# Shaping a nanobody against YtxJ

The target is the bacillithiol system protein YtxJ from an unclassified Bacteroidota bacterium, possibly one domain of it: MKWIEINNTRELEQFLANADKTQPLIIFKHSTRCSVSRMSKQLFEGEWKNDKEVYLINVVENRETSNSVASKFGIQHESPQILVIKNGRCIYDASHSMIDANTVSGYM

The starting binder is a nanobody of 113 residues: QVQLQESGGGLVQPGGSLRLSCAASGTTVGLHWMGWYRQAPGKERELVASIFRDGSTVYAESVEGRFTISRDNVKNTLYLQMNSLKPEDTAMYYCRDEDEDSWGQGTQVTVSS

Predicted starting complex, target first:
């Protein structure tokens, strides 16, 4: 699978604005200092069978960007957290042990 | 029922300016993620500018510094100010409400010397 890092709010805005809104855009919020988050990311990587790239925000290094996602979509911030954006809205989110690649694939 | 009505297009010479308007009903422009798109003959529709719910904006590289997206919440209208127009800006321009996945009918902009 392919991760695309989002390193600041300008990149987030550009990725959101330029995406095909009729296709899901997937954002994974990851805390590099948390073993639970590392485990969650590794499990997701191992189970993700799609060609679809997944966007990655390191919440430790890019807290402003992570908070911008929450404010833009009205979704409470969590870490680890996955969000599926489609047609300008967050249509699914999950955090912690609820993150599951097969579930996210069902939104494709 | 969401309705978006574009206006302000026309024929203009290179270097000229136009201001496009998108009057909205059945939705609230000031609370939604809104965008302007354009489609030239034989090309796919492309993003020109976006304004997010929080007021932040993004522009296509080809128009940055020349075009400005804005909105008037009292009039419930989205705008695109287009300055320093070039022949390659010739296209049908569309307003979109990203929250509602709704499009206007388009307004033609033609830049010709």
């Amino acid at each position: 699978m392919k991760w695309i890092e989002i390193n600041n709010t300008r990149e987030l805005e550009q990725f959101l604005a330029n995406a095909d809104k009729t296709q899901p855009l997937i954002i994974f919020k990851h805390s590099t200092r948390c073993s639970v988050s590392r485990m969650s990311k590794q499990l997701f990587e191992g189970e993700w069978k799609n060609d679809k790239e997944v966007y990655l925000i390191n919440v430790v290094e890019n807290r402003e960007t992570s908070n911008s996602v929450a404010s833009k979509f009205g979704i409470q911030h969590e870490s680890p957290q996955i969000l599926v954006i489609k047609n300008g809205r967050c249509i699914y989110d999950a955090s912690h042990s609820m993150i599951d690649a097969n579930t996210v694939s069902g939104y494709m | 029922q969401v309705q978006l009505q574009e206006s302000g297009g026309g024929l203009v010479q290179p270097g000229g300016s136009l201001r496009l308007s998108c009057a909205a009903s059945g939705t609230t422009v000031g609370l939604h993620w809104m965008g302007w798109y354009r489609q030239a003959p034989g090309k796919e529709r492309e993003l020109v500018a976006s304004i997010f719910r929080d007021g932040s904006t993004v522009y296509a590289e080809s128009v940055e510094g020349r075009f400005t997206i804005s909105r008037d919440n009292v009039k419930n209208t989205l705008y695109l100010q287009m300055n320093s127009l070039k022949p390659e800006d010739t296209a049908m321009y569309y307003c979109r409400d990203e929250d509602e996945d709704s499009w206007g009918q388009g307004t033609q902009v033609t830049v010709s010397s």

The site includes a helical stretch of the target from R10 to N18, the loop residue K21, a helical patch around S71, K72 and F73, and a loop-to-strand segment, N87 to R89. The nanobody meets it with all three CDR loops and some framework residues. Numbering is sequential along each chain, not by an antibody scheme.

All structures and binding outcomes here are computed, not measured. Each step mutates the incumbent, the best design so far, and is judged against it.

## 1. S56G

Binder S56, in CDR2, hydrogen-bonds to target E13 and K72. The predicted outcome of S56G is a less stable complex, with no reliable pose. Glycine removes the hydroxyl and loosens the backbone, and either could explain the loss.

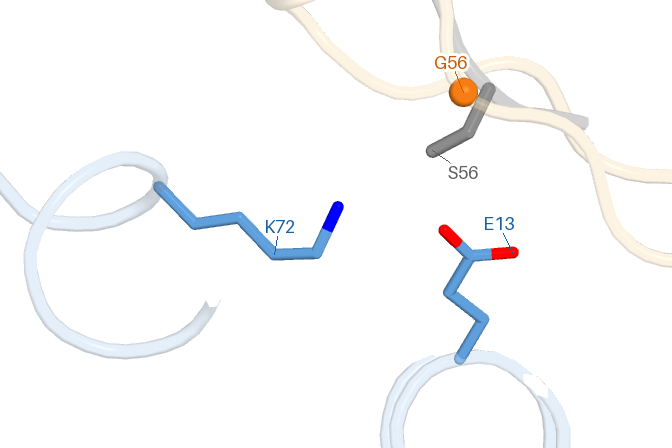
S56G beside target E13 and K72, with the old side chain gray, the new one orange and target residues blue. Throughout, dashed lines are the polar contacts of just the one model drawn; some don't hold up in repeat predictions, and the text doesn't count them.

## 2. W33I and D99Y

W33, in CDR1, rests against target L16, K21, F73 and G88. The backbone of D99, in CDR3, hydrogen-bonds to target R89. Evaluated together, W33I and D99Y hurt predicted binding and leave the pose uncertain. Isoleucine probably cannot cover the surface that tryptophan does, though this pair cannot separate the mutations.

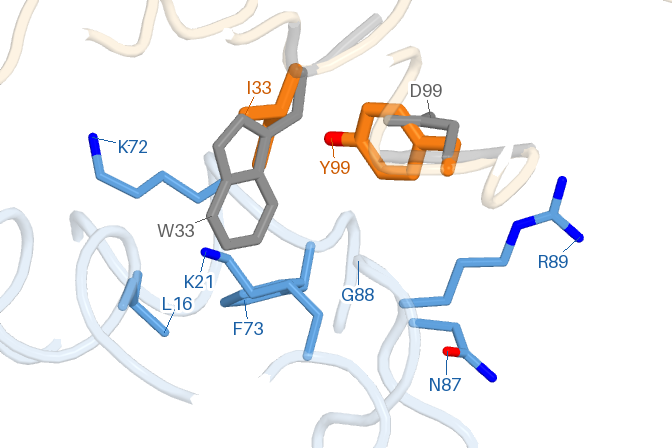
W33I and D99Y laid onto the earlier pose, near target L16, K21, F73 and R89.

## 3. S50M and D101Q

S50, in CDR2, grazes target A17, while D101, in CDR3, has no lasting contact. Under S50M and D101Q, the modelled interaction is disfavoured, and no dependable pose emerges. Methionine may crowd the interface, but such sparse contacts explain little.

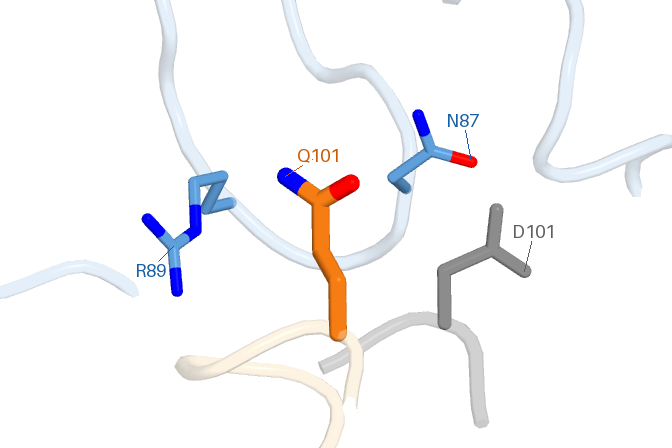
D101Q near target N87 and R89.

## 4. W33F and R53W

W33F shrinks the ring lying against target L16 and F73. R53W replaces a CDR2 residue that hydrogen-bonds to the backbone of target K72 and G88. As a result, predicted affinity is lost, along with a clear pose. Reduced packing at 33 or a rigid, bulky ring at 53 could be responsible.

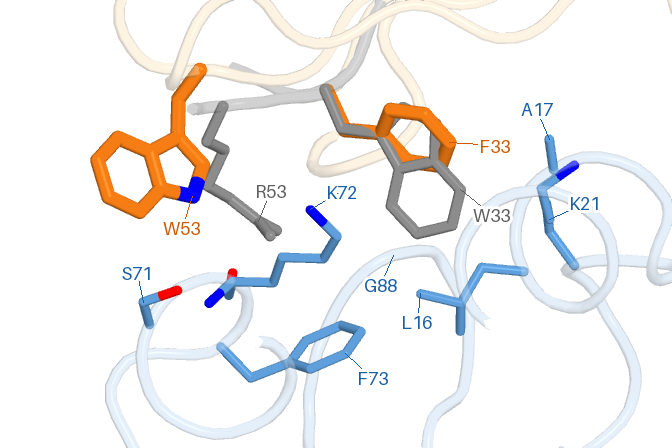
W33F and R53W laid onto the earlier pose, among target L16, K21, K72, F73 and G88.

## 5. F52L and R53L

F52, in CDR2, lies against target E13, L16, A17 and K72, and its neighbour R53 bonds to the target backbone. If you make F52L and R53L, predicted binding goes down and the placement becomes unreliable. Leucine offers neither a flat ring nor a hydrogen-bonding side chain, so either change may be costly.

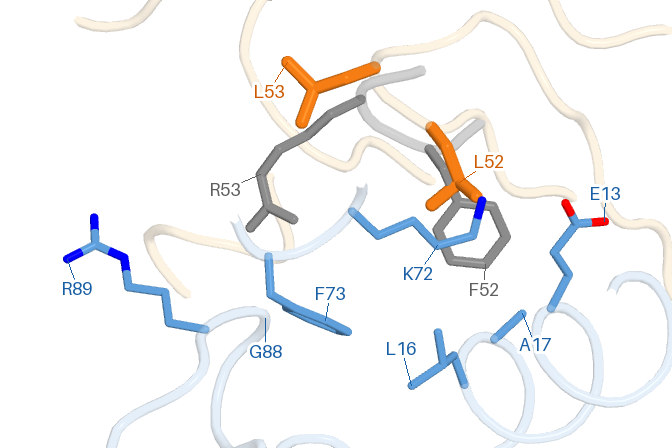
F52L and R53L laid onto the earlier pose, near target E13, L16, A17 and K72.

## 6. D99Y and E100Y

Both CDR3 residues engage target R89, D99 through its backbone and E100 through a salt bridge. Introduced into the incumbent, D99Y and E100Y produce a predicted gain in binding and are carried forward.

Y99 packs against R89, while Y100 finds no stable partner. In CDR2, R53 trades its bonds to the target backbone for packing on target K72, and D54 settles against target S71. An aromatic ring suits arginine's flat, charged group, which may account for the gain. It also makes W33I the likelier culprit in step 2.

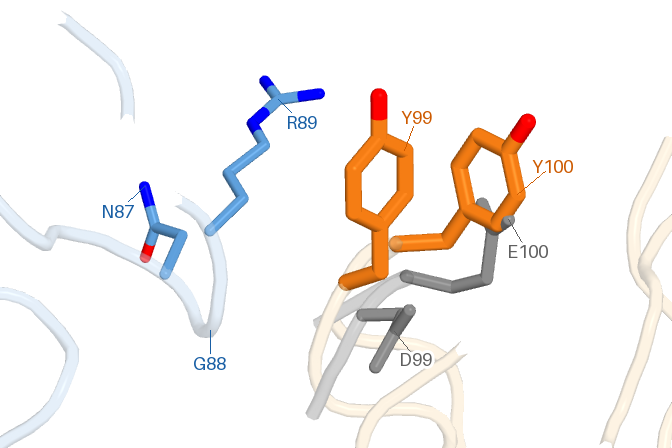
D99Y and E100Y beside target N87, G88 and R89.

## 7. Y100E

Y100 has no consistent target contact, and Y100E restores the original glutamate. The predicted outcome is a more stable complex, and this becomes the incumbent.

E100 only brushes target R89, so the benefit may come from general charge attraction or from removing an exposed ring. The design now differs from the start by D99Y alone, which shows that this mutation is favourable by itself in the predictions.

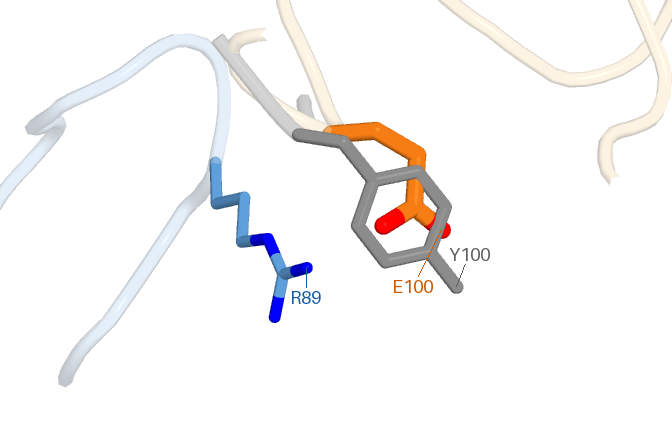
Y100E near target R89.

## 8. D54H and Y99G

D54 forms a salt bridge with target K72 and a hydrogen bond with target S71, packing against both. Y99 has both ring packing and a backbone hydrogen bond to target R89. Evaluated together, D54H and Y99G hurt predicted binding severely, leaving no credible pose. The pair removes a negative charge and a ring at separate parts of the site, and both may matter.

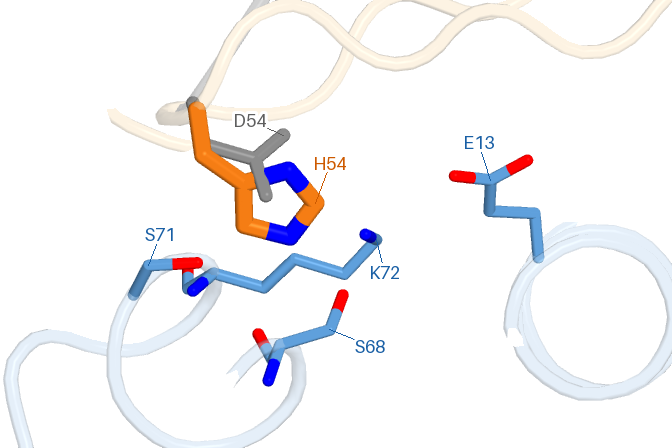
D54H laid onto the earlier pose, near target S68, S71 and K72.

## 9. R53E and T57K

R53 now leans on target K72, and T57, also in CDR2, skims target R10 and E13. Under R53E and T57K, the modelled interaction is strongly disfavoured and the pose is unresolved. Glutamate might seem a natural partner for K72, but it would sit beside the binder's acidic D54. Lysine at 57 might also be repelled by R10.

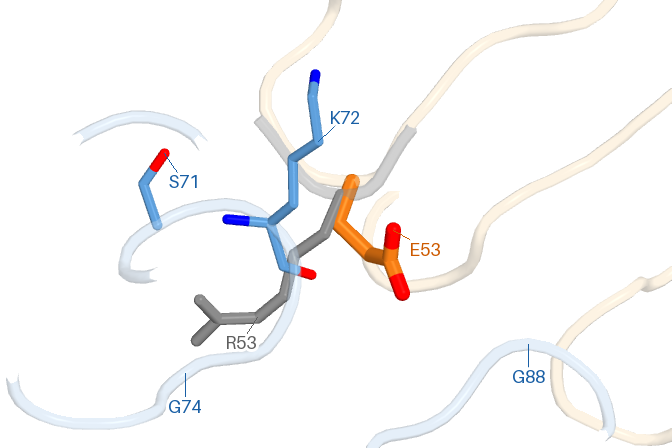
R53E near target S71, K72 and G88.

## 10. S56R

S56R puts a long, positive side chain where serine bonds to target E13 and K72. As a result, much predicted affinity is lost, and the binder has no well-defined placement. Arginine could in principle pair with E13, but it is probably too large here and brings like charge close to K72.

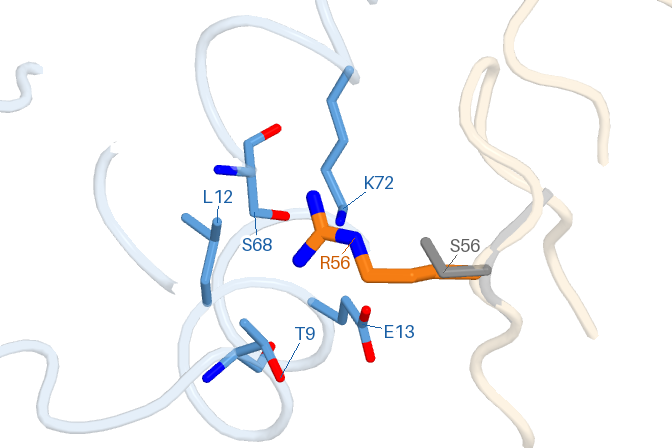
S56R laid onto the earlier pose, near target E13, S68 and K72.

## 11. H32N and S56D

H32, in CDR1, makes no regular target contact, while S56 links target E13 and K72. If you make H32N and S56D, predicted binding goes down sharply, with no trustworthy pose. Aspartate may repel E13, and H32N may alter the loop that presents W33.

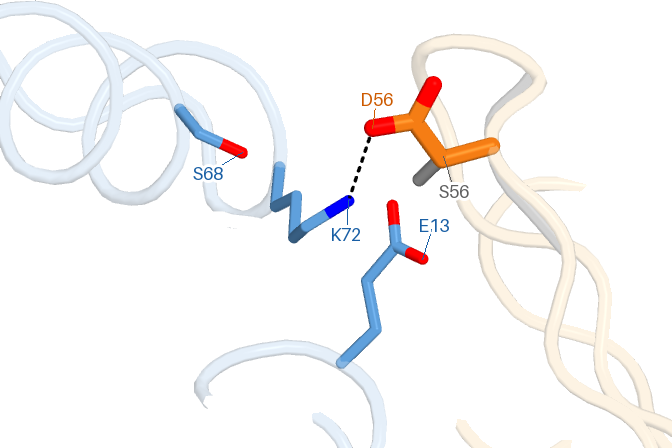
S56D near target E13, S68 and K72.

## 12. W33L and F52Y

Binder W33 and F52 both rest on target L16, with W33 also reaching target F73 and F52 reaching target E13 and K72. Introduced into the incumbent, W33L and F52Y produce a large predicted loss and an uncertain pose. Leucine may underfill the space, or tyrosine's hydroxyl may fit poorly in a packed spot.

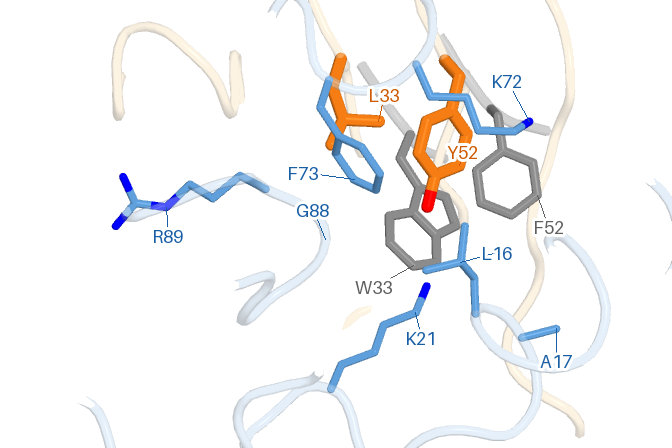
F52Y and W33L among target L16, A17, K21, K72 and F73.

## 13. L31E and D101T

L31, in CDR1, has no steady partner on the target, and D101 only just reaches target N87. The predicted outcome of L31E and D101T is a more stable complex, and both join the incumbent.

T101 packs against N87, while E31 stays out of contact. Threonine's small, branched, neutral side chain may fit this edge better than aspartate. E31 could also contribute through long-range attraction to the site's basic residues, so the credit cannot be assigned.

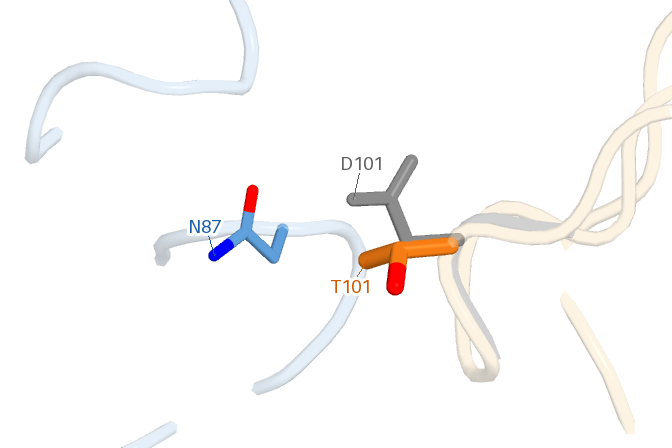
D101T beside target N87.

## 14. F52A and D54N

F52 packs against target E13, L16 and K72, and D54 holds target S71 and K72. Evaluated together, F52A and D54N greatly hurt predicted binding, and no convincing pose remains. Alanine probably leaves a cavity, while asparagine keeps aspartate's shape but cannot form its salt bridge.

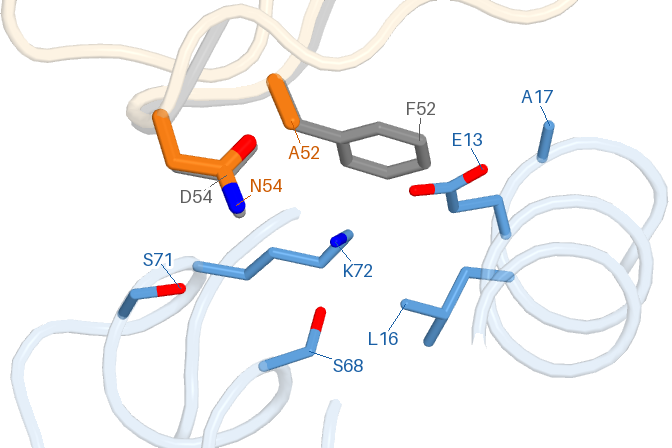
F52A and D54N laid onto the earlier pose, near target E13, L16, S71 and K72.

## 15. V58L and Y99F

V58, in CDR2, sits against target E13 and A17, and Y99 lies along target R89. Under V58L and Y99F, the modelled interaction is disfavoured.

F99 keeps the packing and backbone hydrogen bond to R89. L58 touches E13 and target Q14, and A17 now meets binder W33 instead. This shift suggests that valine fits the helix better, although the missing tyrosine hydroxyl may also count.

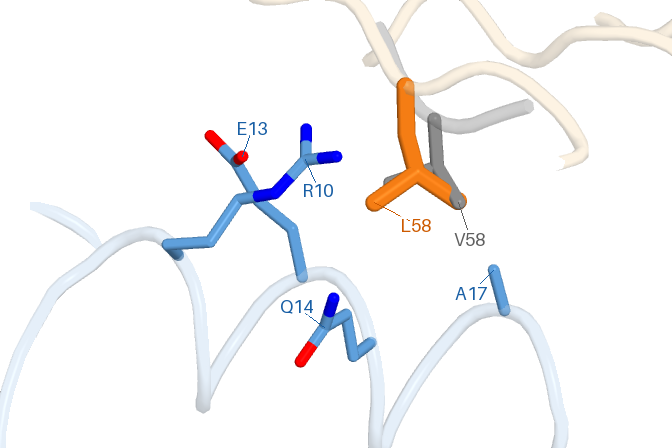
V58L near target R10, E13, Q14 and A17.

## 16. F52Y and E98N

F52 lies against target E13, L16 and K72, while E98, in CDR3, packs against target K21. As a result of F52Y and E98N, predicted affinity falls steeply and the pose is no longer reliable. F52Y also appears in step 12, which casts suspicion on the added hydroxyl without isolating it. Removing an acid beside K21 could hurt too.

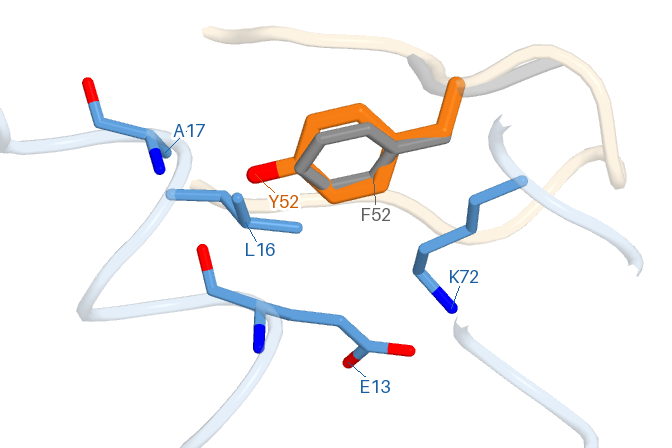
F52Y laid onto the earlier pose, near target E13, L16, A17 and K72.

## 17. S56D

S56 still hydrogen-bonds to target E13 and K72. If you make S56D alone, predicted binding goes down.

D56 gains a salt bridge to K72 but presses against the like-charged E13. A neutral hydroxyl can serve both partners, whereas either charge probably conflicts with one. The larger loss in step 11 may reflect H32N, though the incumbent has changed since then.

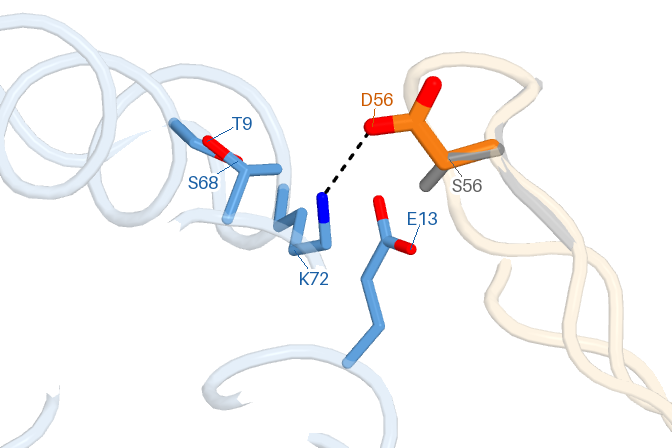
S56D near target T9, E13, S68 and K72.

## 18. Y99S and T101D

Y99 packs against target R89 and bonds to it through the backbone, while T101 rests on target N87. Introduced into the incumbent, Y99S and T101D produce a predicted loss in binding.

S99 retains the backbone bond but not the packing, and D101 drops away from N87. The hydrogen bond from framework Y37 to target K21 also disappears. CDR3 therefore seems to benefit from side-chain packing as well as its backbone bond.

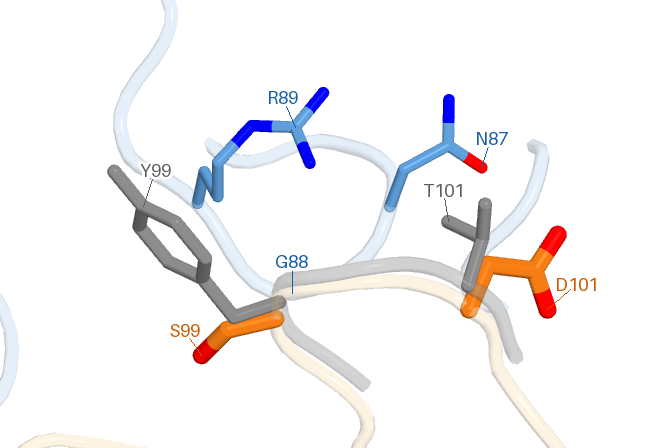
Y99S and T101D beside target N87, G88 and R89.

## 19. F52L and V58F

F52 and V58 both touch target E13, with F52 extending to target L16 and K72, and V58 to target A17. The predicted outcome of F52L and V58F is a much less stable complex, without a dependable pose. Moving the ring keeps the region hydrophobic, but probably leaves a gap at 52 and crowds the helix at 58.

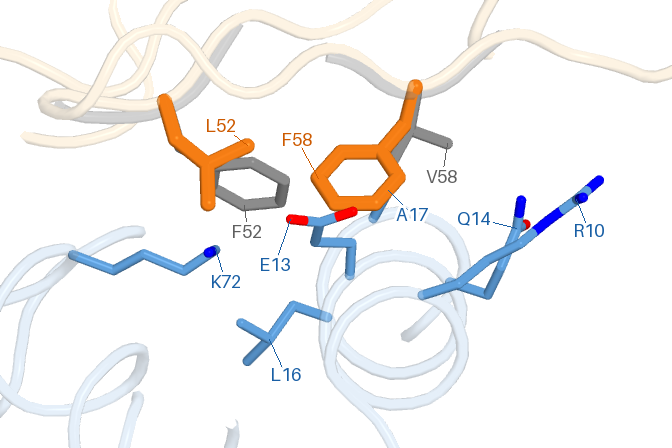
F52L and V58F laid onto the earlier pose, near target E13, Q14, L16, A17 and K72.

## The resulting design

The best design comes from step 13 and carries L31E, D99Y and D101T: QVQLQESGGGLVQPGGSLRLSCAASGTTVGEHWMGWYRQAPGKERELVASIFRDGSTVYAESVEGRFTISRDNVKNTLYLQMNSLKPEDTAMYYCRDEYETSWGQGTQVTVSS

Its predicted binding is far better than that of the start, and its interface is modelled with confidence.

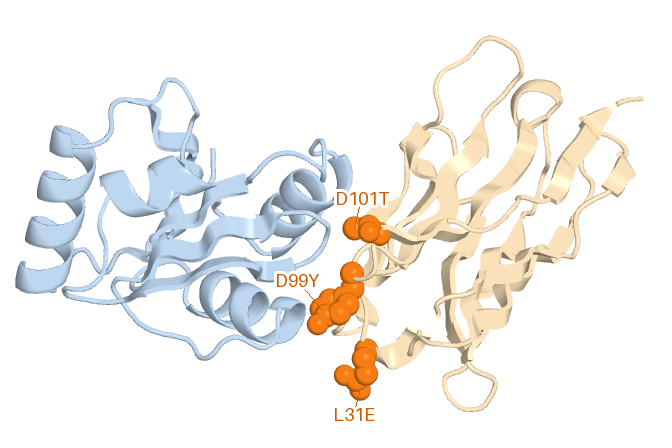
The whole final complex, with the target pale blue, the binder pale orange and the side chains that differ from the start as orange spheres.

## What this target wants

The predictions favour an aromatic core, with binder W33 and F52 over target L16 and compact V58 against target A17. Every variant that replaces one of these fares worse, even with a similar side chain, although each also carries a second mutation.

Around target K72, they favour R53 for packing and a backbone hydrogen bond to target S71, and acidic D54 for the salt bridge. The best-isolated preference is small, neutral S56 between target E13 and K72, where glycine, arginine and aspartate each lower predicted binding alone.

In CDR3, they favour tyrosine at 99 against target R89, glutamate over tyrosine at 100 and, less certainly, threonine at 101 against target N87. Binder Y37 and E98 hold target K21, and framework L47 covers target A17. E31 is retained without a direct contact.

The changes to avoid, on these predictions, are shrinking the core rings, adding bulk at 52 or 58, removing the acid at 54 and placing a charge at 56.